Client: The surface my minibinder covers on YhbY, a ribosome assembly RNA-binding protein from Bacillota, takes in a helix, a neighbouring strand and nearby loops.

The target sequence is: MLNSKQRAALKSIASRMDAIFQIGKGGINENMCAAIADALEARELIKISVLDNSSEDVKEAARDMAAITDSEVVAVIGRKIILYKQAEKAENRRISLEI

My starting binder, 94 residues long, is: MSEEALRLAREFLRRVKAEFEELIRRLGNDETVLAYYQIAKRIFESFSPEEQEAIKAGTAELLRDLVGDEGYFSNVEGFLFFIVGVVRRELAAR

Backbone model:
């Protein structure tokens, strides 16, 4: 569970990042969730866009994706979702060691 | 979809599969997703920028059942994580 100081640090780091995934009218699917899980293992912190043509509520989508990928929602900023998960493999832990 | 884009996408995927197979054979299935990502990235970057765009389009067509109409990656990094996942899962099913 992230504390408020950790959340602030992660938000600061994420502010400089580009989104790597997007949710469109097709919504969230198994392949997207698998890609998100892989990206979280590699990067620990990722940003996802919810496109204007999506019927998804952004905060609900964030909650659902975090539950499916066993990650934490750092923030929802406009139509961007920021997810965090400490890497399972110690050699991939970078951001988690600094917060 | 141009025939060249499909050809480049097939060549890209072939090279990724071959290097992932070699990594698995040499080091087993214990390597991290980051190791696979770096391999896919290096191969992708060996193509010109124009070829890279063609590869993204051609791969999306070849794998459209998995990406859907719009795709779910918004940049090259997302695309490469998608490729890593697809190829690793294909090889694991063997």
């Amino acid at each position: 569970m992230l504390n408020s100081k950790q959340r602030a640090a992660l938000k600061s780091i994420a502010s400089r990042m580009d989104a790597i995934f997007q949710i469109g009218k097709g919504g969230i699917n198994e392949n997207m969730c698998a890609a998100i899980a892989d990206a979280l293992e590699a990067r620990e912190l990722i940003k996802i866009s919810v496109l204007d043509n999506s019927s998804e509520d952004v905060k609900e989508a964030a909650r659902d994706m975090a539950a499916i990928t066993d990650s934490e929602v750092v923030a929802v900023i406009g139509r961007k979702i920021i997810l965090y998960k400490q890497a399972e493999k110690a050699e991939n832990r970078r951001i988690s060691l600094e917060i | 979809m141009s025939e060249e884009a499909l050809r480049l996408a097939r060549e890209f995927l072939r090279r990724v599969k071959a290097e992932f197979e070699e990594l698995i054979r040499r080091l087993g299935n214990d390597e991290t997703v980051l190791a696979y990502y770096q391999i896919a990235k290096r191969i992708f970057e060996s193509f010109s920028p124009e070829e890279q765009e063609a590869i993204k389009a051609g791969t999306a067509e070849l794998l459209r059942d998995l990406v859907g109409d719009e795709g779910y990656f918004s940049n090259v990094e997302g695309f490469l994580f998608f490729i890593v996942g697809v190829v690793r899962r294909e090889l694991a099913a063997r």

Consultant: All the structures and binding outcomes we discuss are computed predictions, with nothing measured. Each variant adds one mutation to the best design so far and is compared with it.

Client: Is Y72W, in a binder loop, expected to increase affinity for the target?

Consultant: No, little change is expected. The binder's Tyr72 lies against target Asn31, Met32 and Ala35 and hydrogen-bonds to the backbones of Gln22 and Asn31. Tryptophan gives up the Asn31 bond but reaches target Phe21, perhaps an even trade. Tyrosine stays.

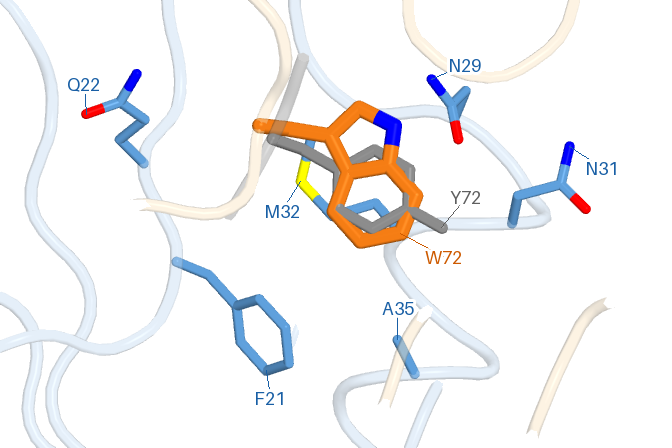
Y72W, with the old side chain gray, the new one orange, and target residues including Phe21, Gln22, Asn31 and Met32 blue. Only one of the repeated predictions is pictured each time, with dashes for its possible hydrogen bonds; the discussion ignores those that don't recur across predictions.

Client: Does the loop mutation D30Y make this a better binder in the predictions?

Consultant: No, it is predicted to be much the same, so aspartate stays. The binder's Asp30 only grazes target Lys89, and tyrosine finds no lasting partner. A backbone hydrogen bond appears from binder Gly71 to target Gln22, without evident benefit.

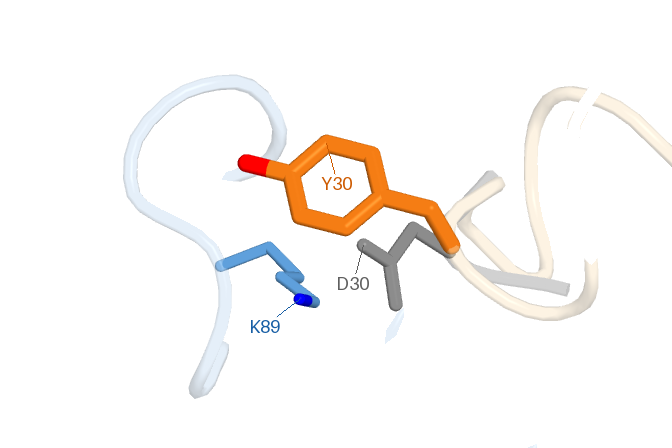
D30Y beside target Lys89.

Client: Would the Y72L variant be expected to bind less well than the starting design?

Consultant: No, comparable binding is expected. Leucine retains the backbone bond with target Gln22 and the packing against Asn31 and Met32, while losing Ala35 and the Asn31 hydrogen bond. An aromatic ring seems optional here, though tyrosine is retained.

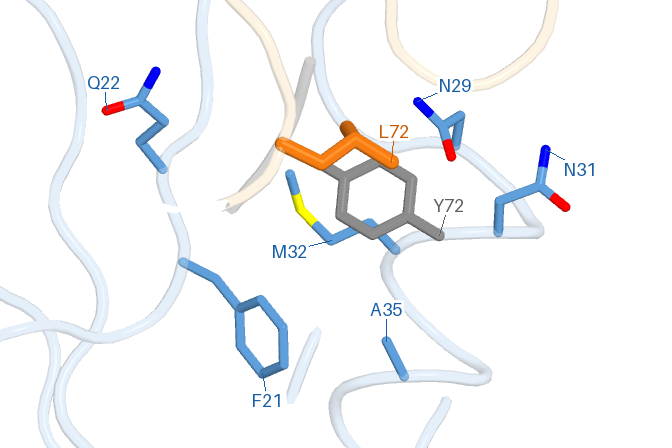
Y72L near target Gln22, Asn31, Met32 and Ala35.

Client: Is F81N, in the binder's fourth helix, predicted to give the better binder?

Consultant: No, it is predicted to be far worse. The binder's Phe81 rests on Asp38, Ala39 and Ala42 of the target helix, whereas the asparagine variant cannot be placed reliably. Alanines leave a shallow, nonpolar surface that a small polar side chain probably covers poorly.

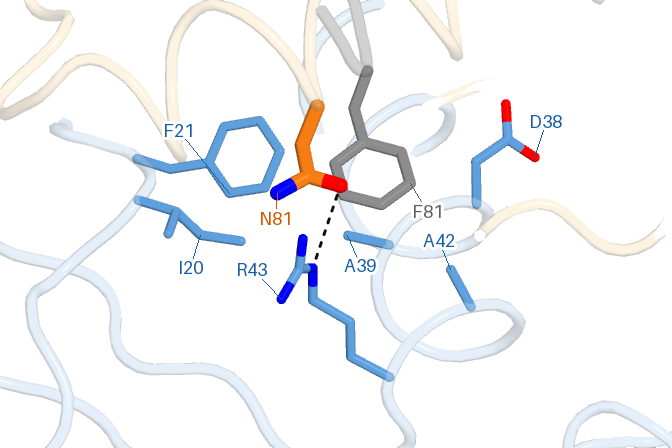
F81N near target Asp38, Ala39 and Ala42.

Client: Does V33E, in the binder's second helix, show enhanced predicted affinity?

Consultant: No, predicted affinity is diminished. The binder's Val33 sits against target Asp38, Glu41 and Ala42. Glutamate loses the alanine contact and brings a negative charge close to both acids, so repulsion is a likely cause.

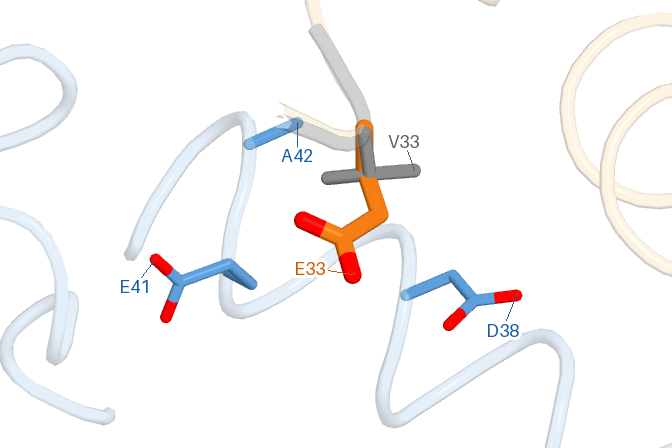
V33E beside target Asp38, Glu41 and Ala42.

Client: Is N75Q, in the loop before the fourth helix, expected to increase affinity?

Consultant: Yes, an increase is expected, making this the best design so far. Glutamine keeps asparagine's contact with target Ile20 but drops its hydrogen bond to the backbone of target Ala19. New hydrogen bonds join binder Glu70, Ser74 and Gly78 to target Gly26, Gln22 and Ile20, respectively. Meanwhile, binder Glu70 loses its bond to target Asn53, and binder Tyr72 its bonds to target Gln22 and Asn31. The benefit may come from the whole loop resettling.

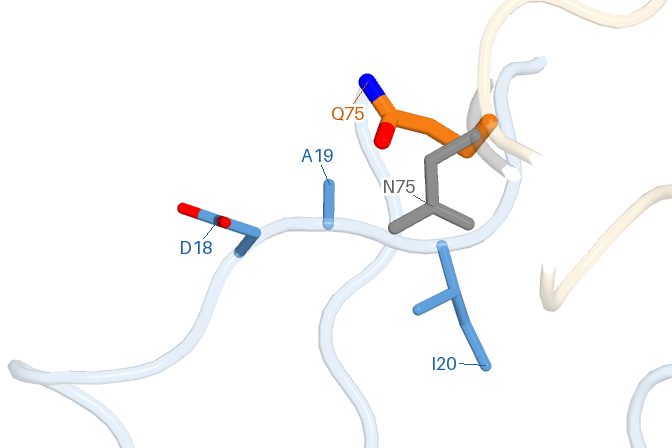
N75Q beside target Asp18, Ala19 and Ile20.

Client: With N75Q carried forward, does E77Q make a better binder in the model?

Consultant: No, it is modelled as a far worse one. The binder's Glu77, in the fourth helix, touches target Ile20 and forms a salt bridge with target Arg43. With glutamine, no dependable complex emerges. The two side chains are similar in size, which points to the lost charge.

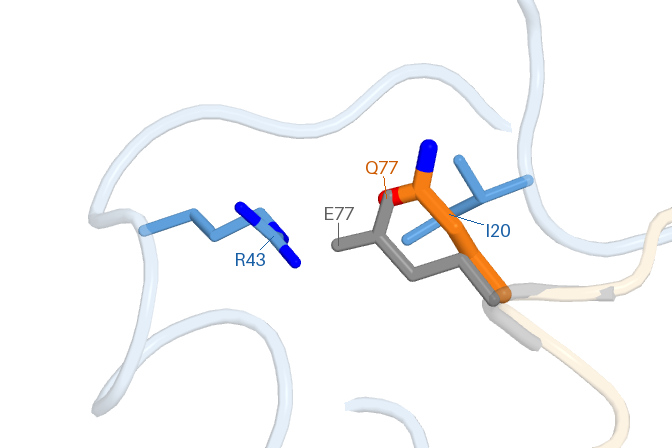
E77Q near target Ile20 and Arg43.

Client: Would the F81M variant be expected to bind less well than the best design so far?

Consultant: Yes, much weaker binding is predicted. Phenylalanine covers target Asp38, Ala39 and Ala42, but methionine leaves the binder's placement uncertain. Being hydrophobic is apparently insufficient, and a broad, rigid ring may be needed.

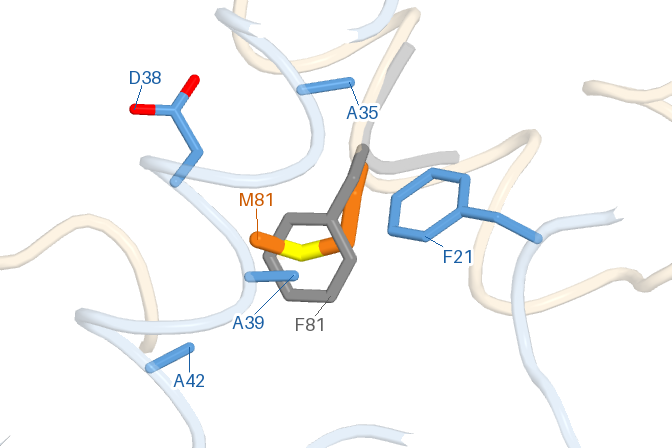
F81M near target Phe21, Asp38, Ala39 and Ala42.

Client: Is V33K predicted to be the better binder here?

Consultant: No, it is predicted to be far worse. Lysine forms a salt bridge with target Asp38 but loses valine's contacts with target Glu41 and Ala42. Since both charges fare badly, compact nonpolar packing probably matters more here than pairing with the acids.

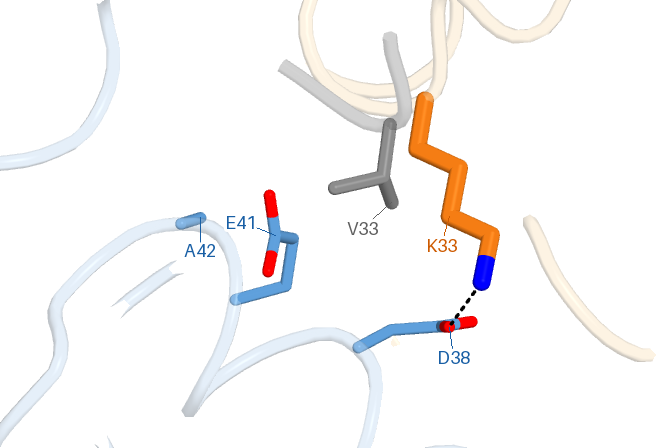
V33K beside target Asp38, Glu41 and Ala42.

Client: Does the loop mutation E70K show enhanced computed affinity?

Consultant: No, computed affinity is comparable, so glutamate remains. The binder's Glu70 leans on target Lys25 and hydrogen-bonds to the backbones of Lys25 and Gly26. Lysine holds no consistent contact, suggesting that those interactions add little overall.

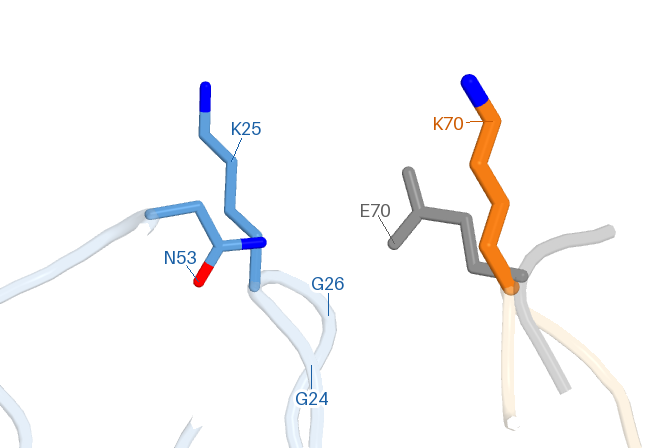
E70K near target Gly24, Lys25, Gly26 and Asn53.

Client: Is G78N, in the fourth helix, expected to increase affinity?

Consultant: No, a large decrease is expected. The binder's Gly78 comes close enough to target Ile20 for their backbones to hydrogen-bond. Asparagine yields no trustworthy arrangement, plausibly because that close approach leaves no room for a side chain.

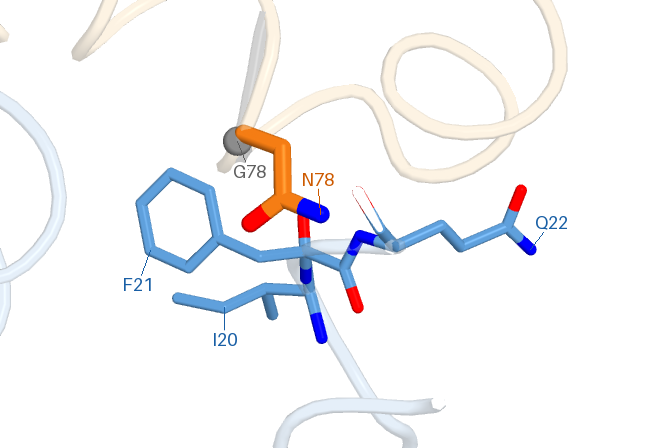
G78N laid onto the earlier design's pose, with target Ile20, Phe21 and Gln22.

Client: Does G78W make this a better binder, as modelled?

Consultant: No, a far worse one is predicted. Glycine's backbone bond with target Ile20 again gives way to an unresolved complex. A polar amide and a large aromatic both do badly, which supports lack of space as the explanation.

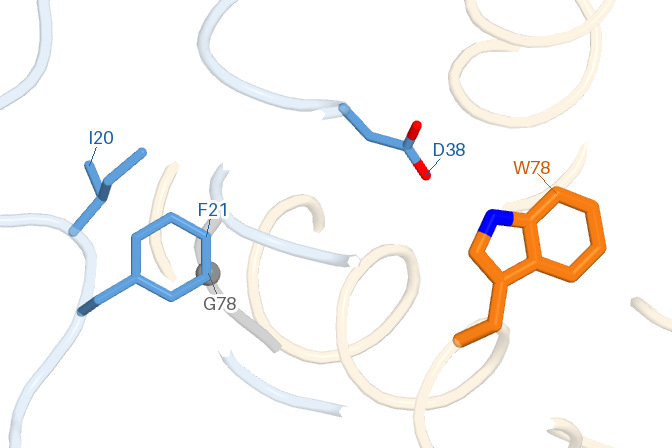
G78W laid onto the earlier design's pose, with target Ile20, Phe21 and Asp38.

Client: With G85S, further along that helix, would the design be expected to bind less well?

Consultant: No, better binding is predicted, and the mutation joins N75Q in the best design so far. The binder's Gly85 hardly reaches target Asp38, while serine nestles against target Ala34 and Ala35. A small side chain seems to fill a gap between the helices. Binder Glu70 also loses its hydrogen bond to target Gly26.

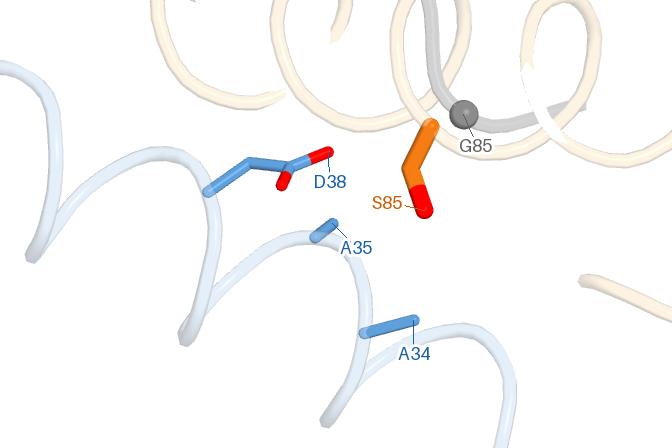
G85S beside target Ala34, Ala35 and Asp38.

Client: Is the N29E variant predicted to be the better binder?

Consultant: No, it is predicted to be comparable and is not kept. Neither asparagine nor glutamate at this binder loop position maintains contact with the target, so the added charge presumably has little to act on.

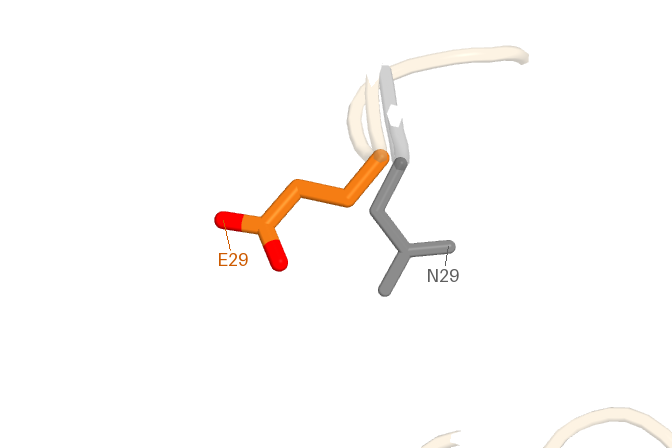
N29E, with no target residue close enough to be drawn.

Client: Does L34E, in the second helix, show enhanced predicted affinity?

Consultant: Yes, predicted affinity is enhanced, and the best design so far takes it on alongside N75Q and G85S. The binder's Leu34 touches target Ala42, whereas glutamate forms a salt bridge with target Arg43. Binder Phe81 now also contacts that arginine, and binder Arg89 pairs with target Glu30. Giving the target's Arg43 a second acidic partner probably helps, though the other new contacts may contribute.

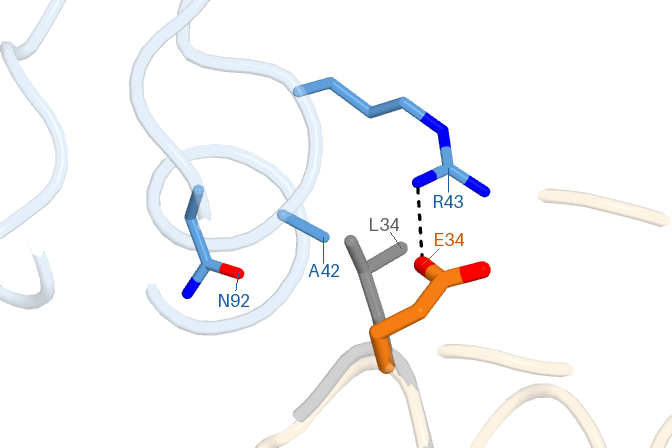
L34E near target Ala42, Arg43 and Asn92.

Client: Is E70D expected to increase affinity?

Consultant: No, no real change is expected, and glutamate stays. The binder's Glu70 now lies against target Gly24 and Lys25, near the similarly charged Asp52. The shorter aspartate instead hydrogen-bonds to the Lys25 backbone, while the bridge from binder Arg89 to target Glu30 disappears. As with lysine, the position looks tolerant.

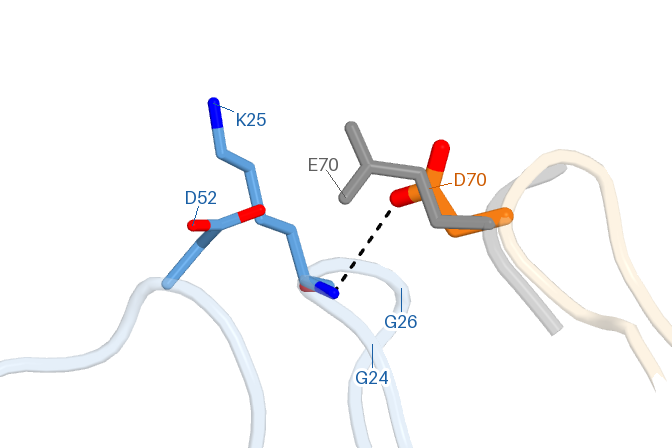
E70D near target Gly24, Lys25, Gly26 and Asp52.

Client: Does F81W make this a better binder in the predictions?

Consultant: No, it is predicted to be about the same, so phenylalanine stays. Tryptophan still covers target Asp38, Ala39 and Ala42, exchanging Ile20 and Arg43 for Phe21. Binder Arg88 gains a salt bridge with target Asp38, but binder Phe82 loses target Met32 and Ala35, and binder Arg89 loses target Glu30. Unlike asparagine and methionine, another aromatic seems able to do the job.

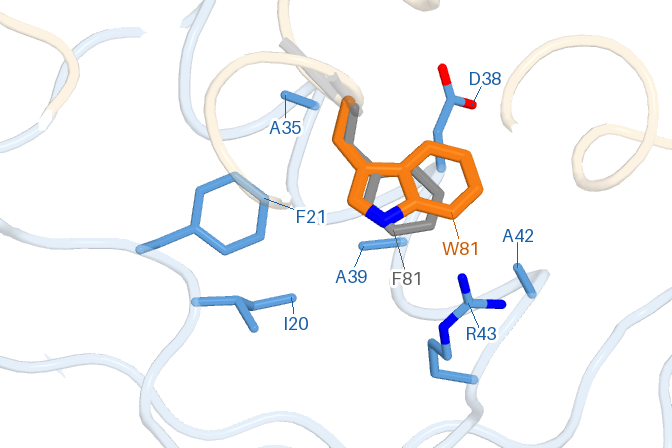
F81W near target Phe21, Asp38, Ala39 and Ala42.

Client: Would the E77W variant be expected to bind less well than the best design so far?

Consultant: Yes, far weaker binding is expected. Glutamate contacts target Ile20 and pairs with target Arg43, while tryptophan gives no convincing bound structure. Bulk may contribute, but glutamine also does badly, so the missing charge is the likelier common cause, even with binder Glu34 now present.

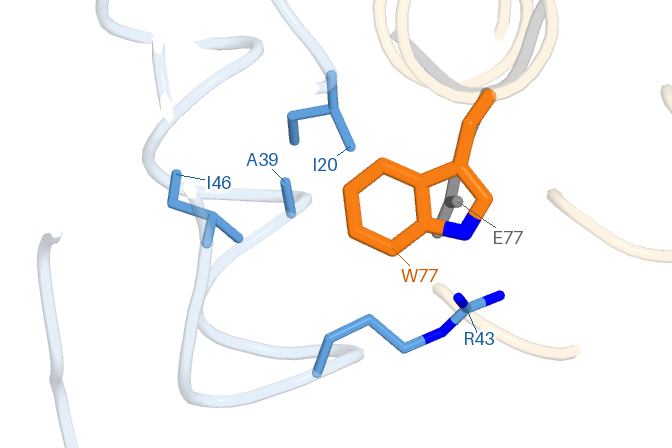
E77W near target Ile20, Ala39, Arg43 and Ile46.

Client: Which design comes out best overall?

Consultant: The one carrying L34E, N75Q and G85S, which is predicted to bind far better than the start and has a confidently modelled interface.

Its sequence is: MSEEALRLAREFLRRVKAEFEELIRRLGNDETVEAYYQIAKRIFESFSPEEQEAIKAGTAELLRDLVGDEGYFSQVEGFLFFIVSVVRRELAAR

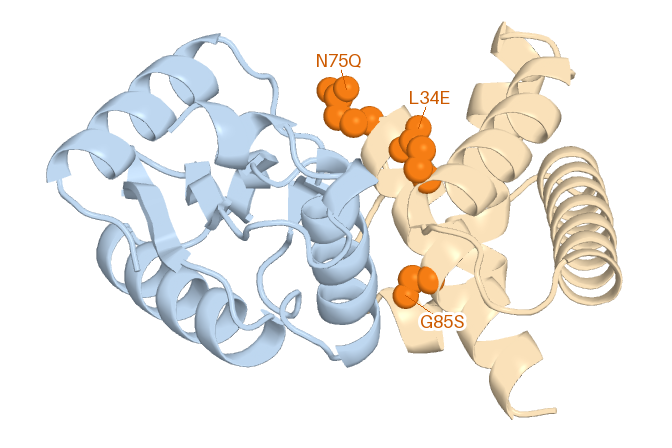
The whole final complex, with the target pale blue, the binder pale orange and the side chains that differ from the start as orange spheres.

Client: What does this target want from a binder?

Consultant: The predictions favor an interface built on the binder's fourth helix: glutamate at 77 facing target Arg43, glycine at 78 against the backbone of target Ile20, and an aromatic ring at 81 over target Asp38, Ala39 and Ala42. Around that core, they favor a small serine at 85 beside target Ala35, glutamine at 75 on target Ile20, a compact valine at 33, and a second acid for target Arg43 at 34.

Binder positions 29, 30, 70 and 72 accept the mutations discussed with little predicted effect. The changes to avoid are a charge of either sign at 33, removal of the acid at 77, added bulk at 78 and loss of the ring at 81.